Scientist: The target is an archaeal SAM-dependent methyltransferase: MSYPQVPFVPTPLSVVRKMLELAELKPGEVLYDLGCGDGRIIIMAAKEFGARAVGIELRKDLVEQCIKEVKRQGLEDKITVIHGNFFDINVGEADVVTLYLLTSVNEKLKPKLEKELRSGARVVSHDFEVVGWKPLRVESIYDQWRSHKIYLYRVP

The starting binder is a nanobody, numbered sequentially like the target: QVQLVESGGGMVQPGGSLRLSCAASGFTFSDYVNHWVRRAPGKGPEWVSTINSYGSSTSYADSVEGRFTISRDNAKNTLYLQMNSLKPEDTALYYCAKAGPLGFGEERLYWGQGTQVTVSS

Predicted complex (target, then binder):
């Protein structure tokens, strides 16, 4: 039996939950998810952690899908979905930023995060480090077929 | 077109060593986290090892830690698995895999064809 080739696999919910737990996301805090996709992270942040969440997504079809799901769950008062390029959107209100971006994209994002985020904000990245930052924690979580790494950073 | 081609498998006696290679093409290899996964006869997939994009962080399944070493050469677009102190329970089809974002909100999984490792006396 060969392994399936799958063109799209969303981040597993177990990984999403671990990312938010490691960030110690608190009720009332603000989370930004850069490249939010179908909104799994922002929805869990609002629904299970009591946070306010902002998802930024470049693909219009995913934005529309995400907005519909946010509305279906009654979370419009806690979640904002922005159609846009996160390089162009200020993230300075965030207490937590979540990332699932290639290492090269994280490197380009690094000076923006350093400039815009407050001291004490947390950045949590799935699989891909921010090169040059020292993580507070690196955790592994096993899913169906692979280990996932989660890198926790704190803005000094 | 993404391709992952494993090689280096074979038959070996218990206690022996093998080095697996995975040649990658069709994508920017140095941007991605890479994995070794294996499937023993009659069993589902079992994660073996992971290495981050630049090789600075590695992780291993408990069953192989201390015996297997994952590495990568980004200049040659090649992933490696050095397997030492092999045991019969290491017998499996070994796959090279990559997973990672294609763009915002999207991930693709790619697998090679696998290379067979057989450990028997």
């Amino acid at each position: 039996m060969s392994y399936p080739q799958v063109p799209f696999v969303p981040t597993p919910l177990s990984v999403v939950r671990k990312m938010l737990e490691l960030a110690e996301l608190k009720p009332g805090e603000v989370l930004y998810d850069l490249g939010c996709g179908d909104g799994r992270i922002i929805i869990m942040a609002a629904k299970e952690f009591g946070a306010r969440a902002v998802g930024i997504e470049l693909r219009k079809d995913l934005v529309e899908q995400c907005i519909k799901e946010v509305k279906r769950q009654g979370l419009e008062d806690k979640i904002t979905v922005i159609h846009g390029n996160f390089f162009d959107i200020n993230v300075g209100e965030a207490d937590v930023v979540t990332l699932y971006l290639l290492t090269s994209v994280n490197e380009k994002l690094k000076p923006k995060l350093e400039k815009e985020l407050r001291s004490g904000a947390r950045v949590v990245s799935h699989d891909f480090e921010v090169v040059g930052w020292k993580p507070l924690r690196v955790e592994s979580i096993y899913d169906q077929w692979r280990s996932h790494k989660i890198y926790l950073y704190r803005v000094p | 077109q993404v391709q992952l081609v494993e090689s280096g498998g074979g038959m070996v006696q218990p206690g022996g060593s093998l080095r697996l290679s995975c040649a990658a093409s069709g994508f920017t290899f140095s941007d991605y986290v890479n994995h070794w996964v294996r499937r023993a006869p009659g069993k589902g997939p079992e994660w073996v090892s992971t290495i981050n994009s630049y090789g600075s962080s590695t992780s291993y399944a408990d069953s192989v830690e201390g015996r297997f070493t994952i590495s990568r050469d980004n200049a040659k677009n090649t992933l490696y698995l050095q397997m030492n102190s092999l045991k019969p329970e290491d017998t499996a089809l070994y796959y090279c895999a990559k997973a990672g974002p294609l763009g915002f909100g999207e991930e693709r999984l790619y697998w090679g064809q696998g290379t067979q490792v057989t450990v028997s006396s």

Colleague: All structures and binding outcomes here are computed, with no measurements behind them.

Scientist: S53Q/S59W: keep or toss, binding-wise?

Colleague: Toss; predicted binding worsens. Both edits enlarge serines in the binder's CDR2, but neither the parent sequence nor the variant docks reliably, so contacts can't explain the drop.

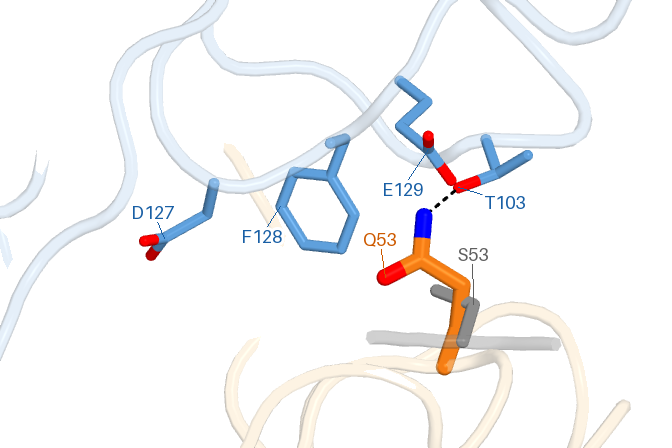
S53Q is shown near target Thr103, Asp127, Phe128 and Glu129, with the old side chain gray, the new one orange and target residues blue. In every panel, a dashed line is a polar contact in that particular model; the text goes by what most predictions agree on, which may be fewer bonds.

Scientist: Could D31N/G105N give the binder a tighter hold?

Colleague: No, a looser hold is predicted. CDR1 loses a negative charge and CDR3 a flexible glycine, but there is still no dependable interface to interpret.

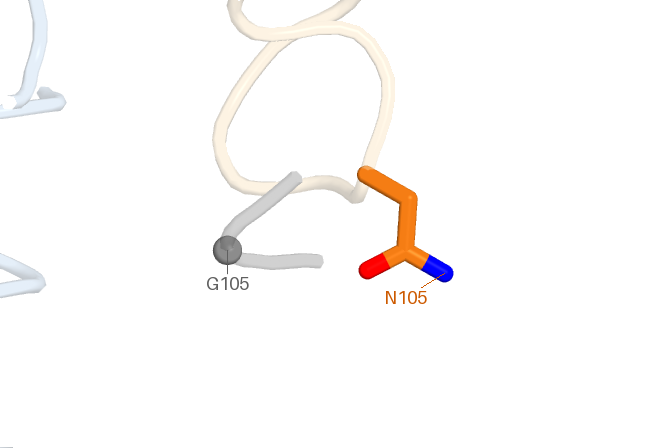
G105N is shown with the old binder overlaid on the new pose and no target residue near enough to draw.

Scientist: Tell me whether F104S/R108K affects binding.

Colleague: It doesn't appear to in the predictions. Removing a CDR3 ring and exchanging one positive residue for another leaves the binder's placement uncertain. The parent sequence stays.

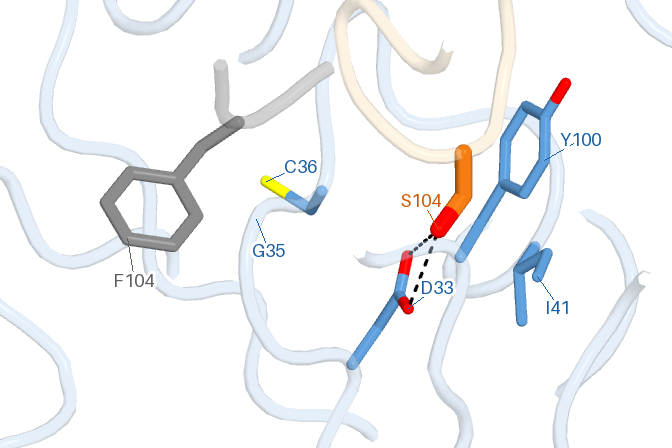
F104S is overlaid on the new pose near target Asp33, Gly35, Cys36, Ile41 and Tyr100.

Scientist: Does G100D/F104G do anything to binding at all?

Colleague: Yes, it greatly strengthens predicted binding, and this variant becomes the parent sequence. The binder now takes a defined position, with its Gly104 hydrogen-bonding backbone to backbone with target Gly35. Its Asp100 makes no consistent target contact. Losing the ring may let CDR3 approach closely, though the aspartate could contribute indirectly.

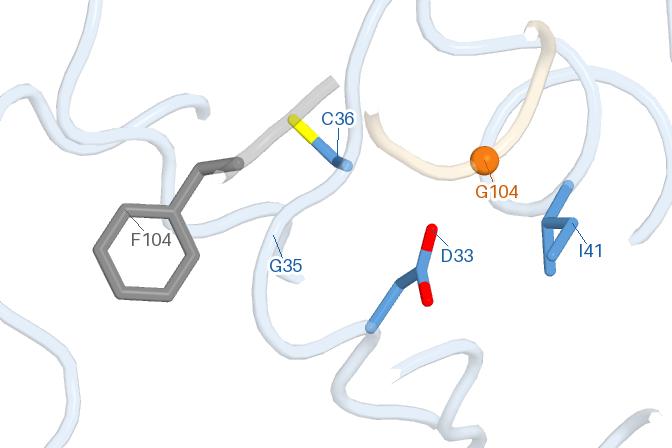
F104G is overlaid on the new pose near target Asp33, Gly35, Cys36 and Ile41.

Scientist: How does N52I/S56F affect the thermodynamic favourability of binding?

Colleague: It is predicted to fall sharply. In the parent sequence, CDR2's Asn52 hydrogen-bonds to target Glu129, which binder Ser56 just grazes. The variant has no reliable placement, perhaps because two hydrophobic side chains make poor neighbours for a carboxylate.

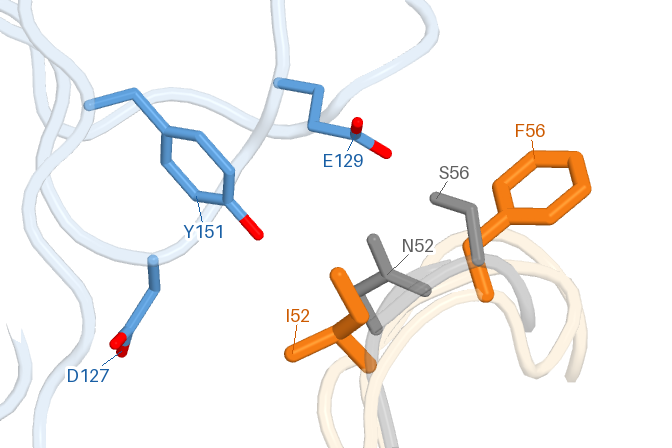
N52I/S56F is shown with target Asp127, Glu129 and Tyr151.

Scientist: Would G104S/E107P outcompete the parent sequence for the target?

Colleague: No, it is expected to lose badly, and its docking becomes uncertain. Binder Glu107 packs against target Val9 and Tyr100, hydrogen-bonds to both, and forms a salt bridge with target Arg146. Proline lacks the charge and could disrupt the Val9 bond, which runs between backbones. Serine might also crowd binder Gly104's approach to target Gly35.

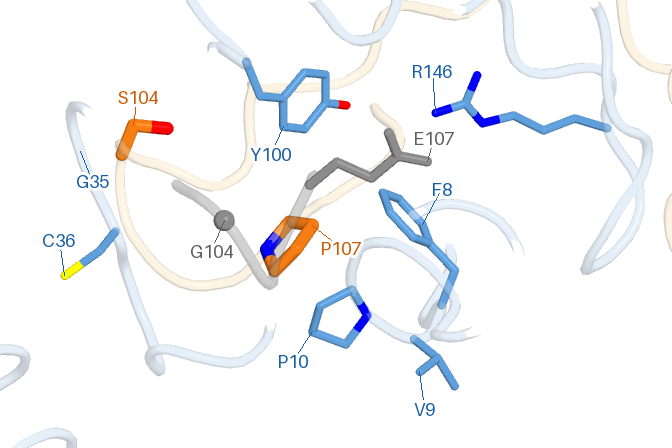
G104S/E107P is shown with target Val9, Gly35, Tyr100 and Arg146.

Scientist: D31K/R108T: keep or toss?

Colleague: Toss; modelled binding worsens. Binder Asp31 rests against target Leu102 and hydrogen-bonds to the side chain and backbone of target Ser104, whereas lysine merely leans on that serine. Threonine gives up binder Arg108's faint contact with target Pro7, and neighbouring binder Glu107 loses its backbone bond and packing with target Val9.

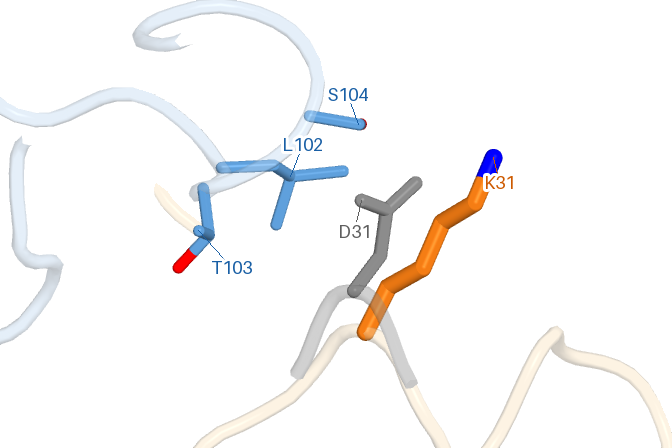
D31K is shown with target Leu102, Thr103 and Ser104.

Scientist: Could Y54P/P101L tighten the hold?

Colleague: No, the predicted hold is far looser, with no settled pose. Binder Tyr54 lies against target Thr103 and Val131 and hydrogen-bonds to the target's Glu107, a bond proline's side chain can't make. Binder Pro101 nestles among target Tyr100, Leu101, Leu102 and Phe128, where leucine may fit differently. Either edit could be responsible.

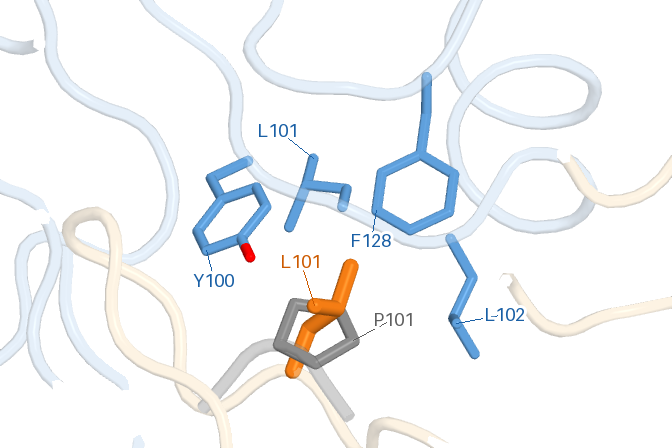
P101L is shown with target Tyr100, Leu101, Leu102 and Phe128.

Scientist: Tell me whether E107Q/R108I affects binding.

Colleague: It seems to: predicted binding weakens. Binder Gln107 keeps the contacts with target Val9 and Tyr100, but the salt bridge to target Arg146 becomes an ordinary hydrogen bond. Binder Ile108 only brushes target Val6 and Pro7. The lost charge plausibly outweighs new packing of binder Trp47 and Ala97 against target Trp145.

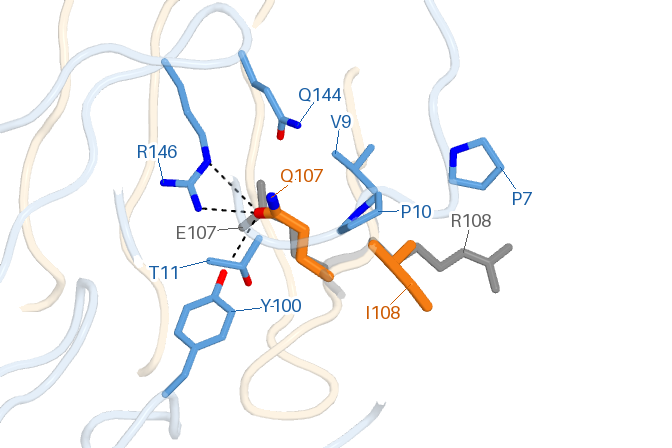
E107Q/R108I is shown with target Pro7, Val9, Tyr100 and Arg146.

Scientist: Does G103L/R108V do anything to binding?

Colleague: Yes, it greatly weakens computed binding and leaves the pose unresolved. Binder Gly103 lightly touches target Gly35, Gly37 and Tyr100, and binder Arg108 skims target Pro7. Such faint contacts don't explain so large a loss, though the branched replacements might reshape CDR3.

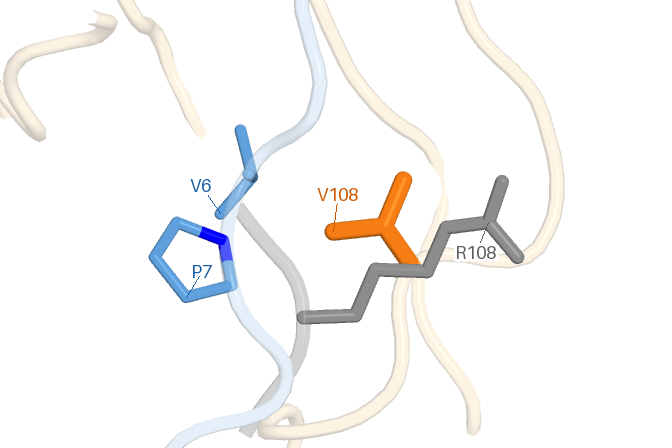
R108V is shown with target Val6 and Pro7.

Scientist: What happens to the favourability of binding with P101I/G105N?

Colleague: It is predicted to stay about level, so the parent sequence stands. Binder Ile101 retains proline's packing partners except target Leu101. Binder Asn105 keeps the backbone bond to target Thr11, adds hydrogen bonds to target Thr11, Asp33 and Cys36, and meets target Ile41. Elsewhere, binder Trp47 gains packing with target Trp145, while binder Glu107 loses packing with target Tyr100. The gains and losses may cancel.

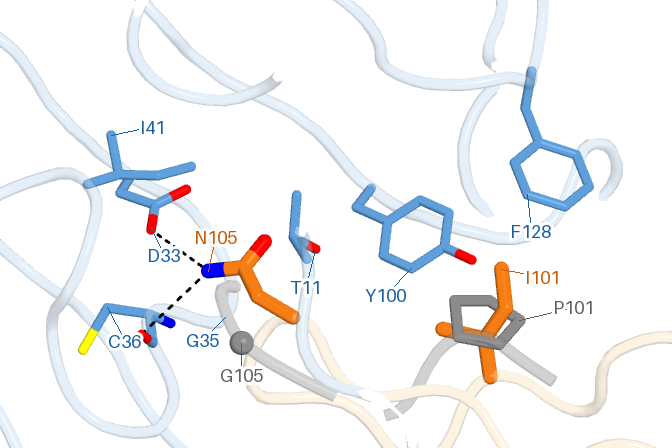
P101I/G105N is shown with target Thr11, Asp33, Cys36, Ile41, Tyr100 and Phe128.

Scientist: Would D31Y/P101H outcompete the parent sequence?

Colleague: No, it is predicted to fall far behind, without a trustworthy pose. Tyrosine probably can't reproduce binder Asp31's bonds to target Ser104, and the more polar histidine may suit the hydrophobic patch around target Leu102 and Phe128 poorly.

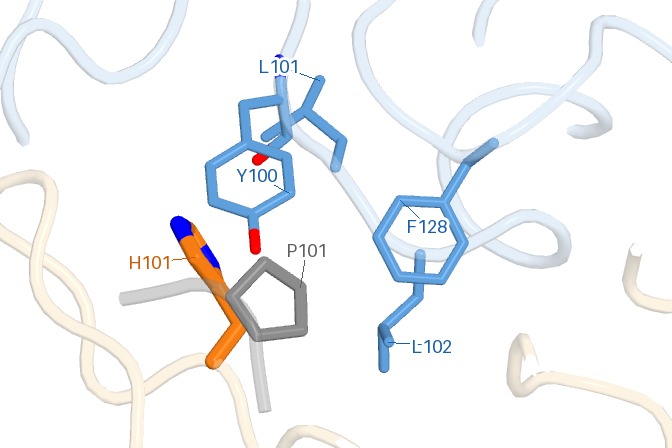
P101H is shown with target Tyr100, Leu101, Leu102 and Phe128.

Scientist: G104L/G105Y: keep or toss?

Colleague: Toss; predicted binding is much worse, and no clear placement emerges. The binder's two glycines bond through their backbones to target Gly35 and Thr11, respectively. Two bulky side chains could prevent that close approach.

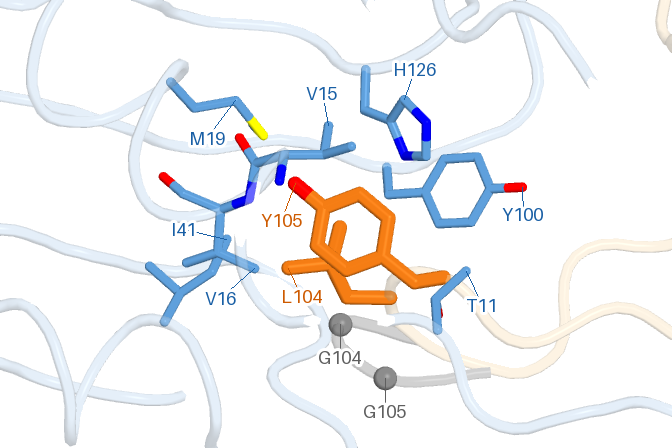
G104L/G105Y is shown with target Thr11, Val15, Met19, Ile41 and Tyr100.

Scientist: Could S57R/S59R give a tighter hold?

Colleague: No, a much looser one is expected, and docking turns unreliable. Binder Ser57 grazes target Lys149 and Tyr151, and binder Ser59 grazes target Ser147 and Lys149. Long, positive arginines beside that lysine may bring both crowding and repulsion.

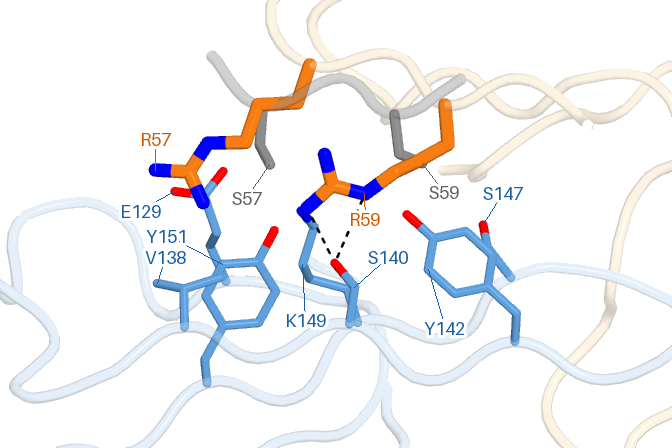
S57R/S59R is shown with target Glu129, Tyr142, Ser147, Lys149 and Tyr151.

Scientist: Tell me whether G103Y/E106G affects binding.

Colleague: It seems to: predicted binding improves, making this the parent sequence. Both old residues touch the target only lightly. Now binder Tyr103 packs against target Gly35 and Arg59, and binder Gly106's backbone hydrogen-bonds to target Thr11. Together these apparently outweigh lost packing between binder Pro101 and target Leu101, and between binder Glu107 and target Val9.

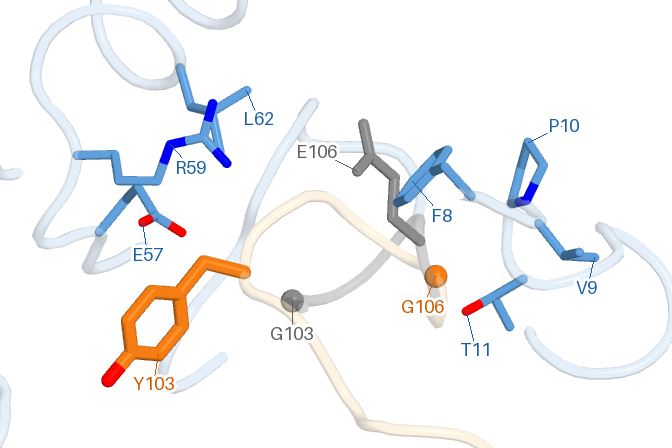
G103Y/E106G is shown with target Val9, Pro10, Thr11 and Arg59.

Scientist: Does N52H/S53F do anything to binding?

Colleague: Yes, it severely weakens modelled binding and leaves the placement in doubt. Binder Asn52 hydrogen-bonds to target Glu129 and Tyr151, and binder Ser53 to target Thr103. Phenylalanine lacks serine's hydroxyl, and histidine may not match asparagine's geometry.

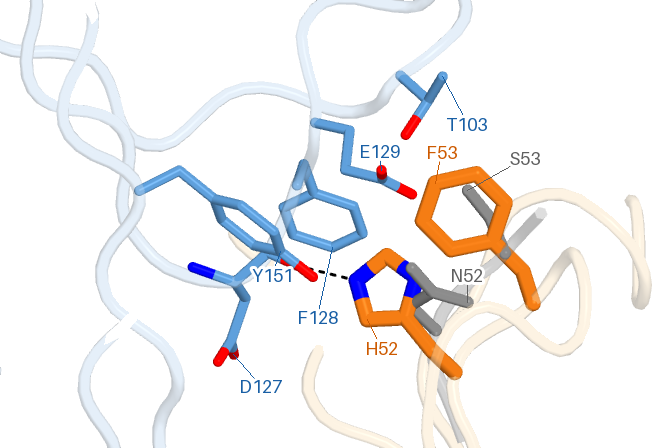
N52H/S53F is shown with target Thr103, Glu129 and Tyr151.

Scientist: How is the favourability of binding affected by Y103G/R108L?

Colleague: It is predicted to go up, and both edits carry forward. The restored binder Gly103 trades tyrosine's packing for a bond between its backbone and that of target Tyr100. Binder Arg108's packing and hydrogen bond with target Pro7 give way to leucine against target Val6 and Phe8, a plausible hydrophobic match.

Binder Pro101 and Glu107 regain their packing with target Leu101 and Val9, and binder Gly104 adds a backbone bond to target Thr11. Hydrogen bonds from binder Asn52 to target Tyr151 and binder Ser56 to target Glu129 disappear. Neither edit can be credited alone.

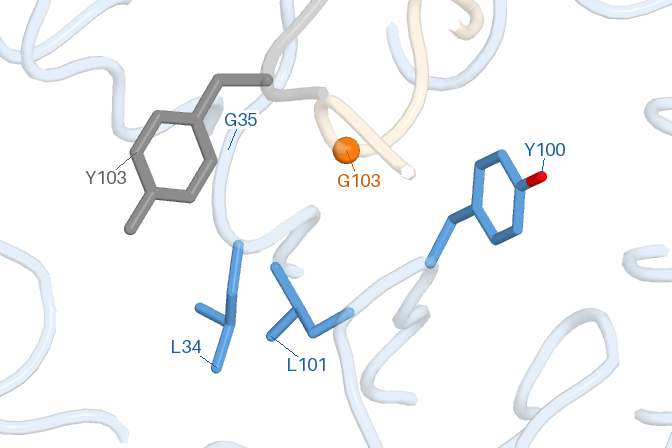
Y103G is overlaid on the new pose near target Leu34, Gly35, Tyr100 and Leu101.

Scientist: Which variant comes out best overall?

Colleague: That one, which differs from the start by G100D/F104G/E106G/R108L and is predicted to bind far better, with a well-defined interface: QVQLVESGGGMVQPGGSLRLSCAASGFTFSDYVNHWVRRAPGKGPEWVSTINSYGSSTSYADSVEGRFTISRDNAKNTLYLQMNSLKPEDTALYYCAKADPLGGGGELLYWGQGTQVTVSS

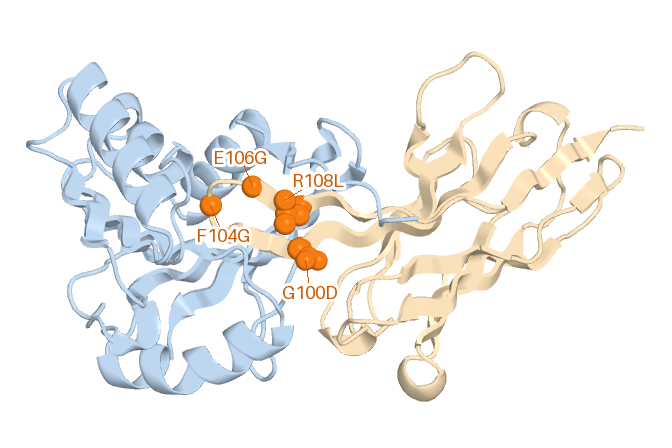
The whole final complex shows the target in pale blue, the binder in pale orange and side chains that differ from the start as orange spheres.

Scientist: So what does this target want from a binder?

Colleague: The predictions favor a slim CDR3 that bonds through its backbone, with glycines at 103 to 106 reaching target Thr11, Gly35 and Tyr100. Around them, they favor a nonpolar binder residue at 101 against target Leu102 and Phe128, negative Glu107 opposite target Arg146, and Leu108 against target Val6 and Phe8. Binder Val37, Trp47 and Leu109 add hydrophobic packing around target Trp145, though no variant tests them.

In the other binder loops, they favor small polar Asp31, Asn52 and Ser53, bonding to target Ser104, Glu129 and Thr103 respectively, and aromatic Tyr54 beside target Val131. They argue against bulk at binder position 104, losing the charge at 107, replacing those polar anchors, and placing arginines near target Lys149. Because the edits all come in pairs, each single-position preference remains an inference.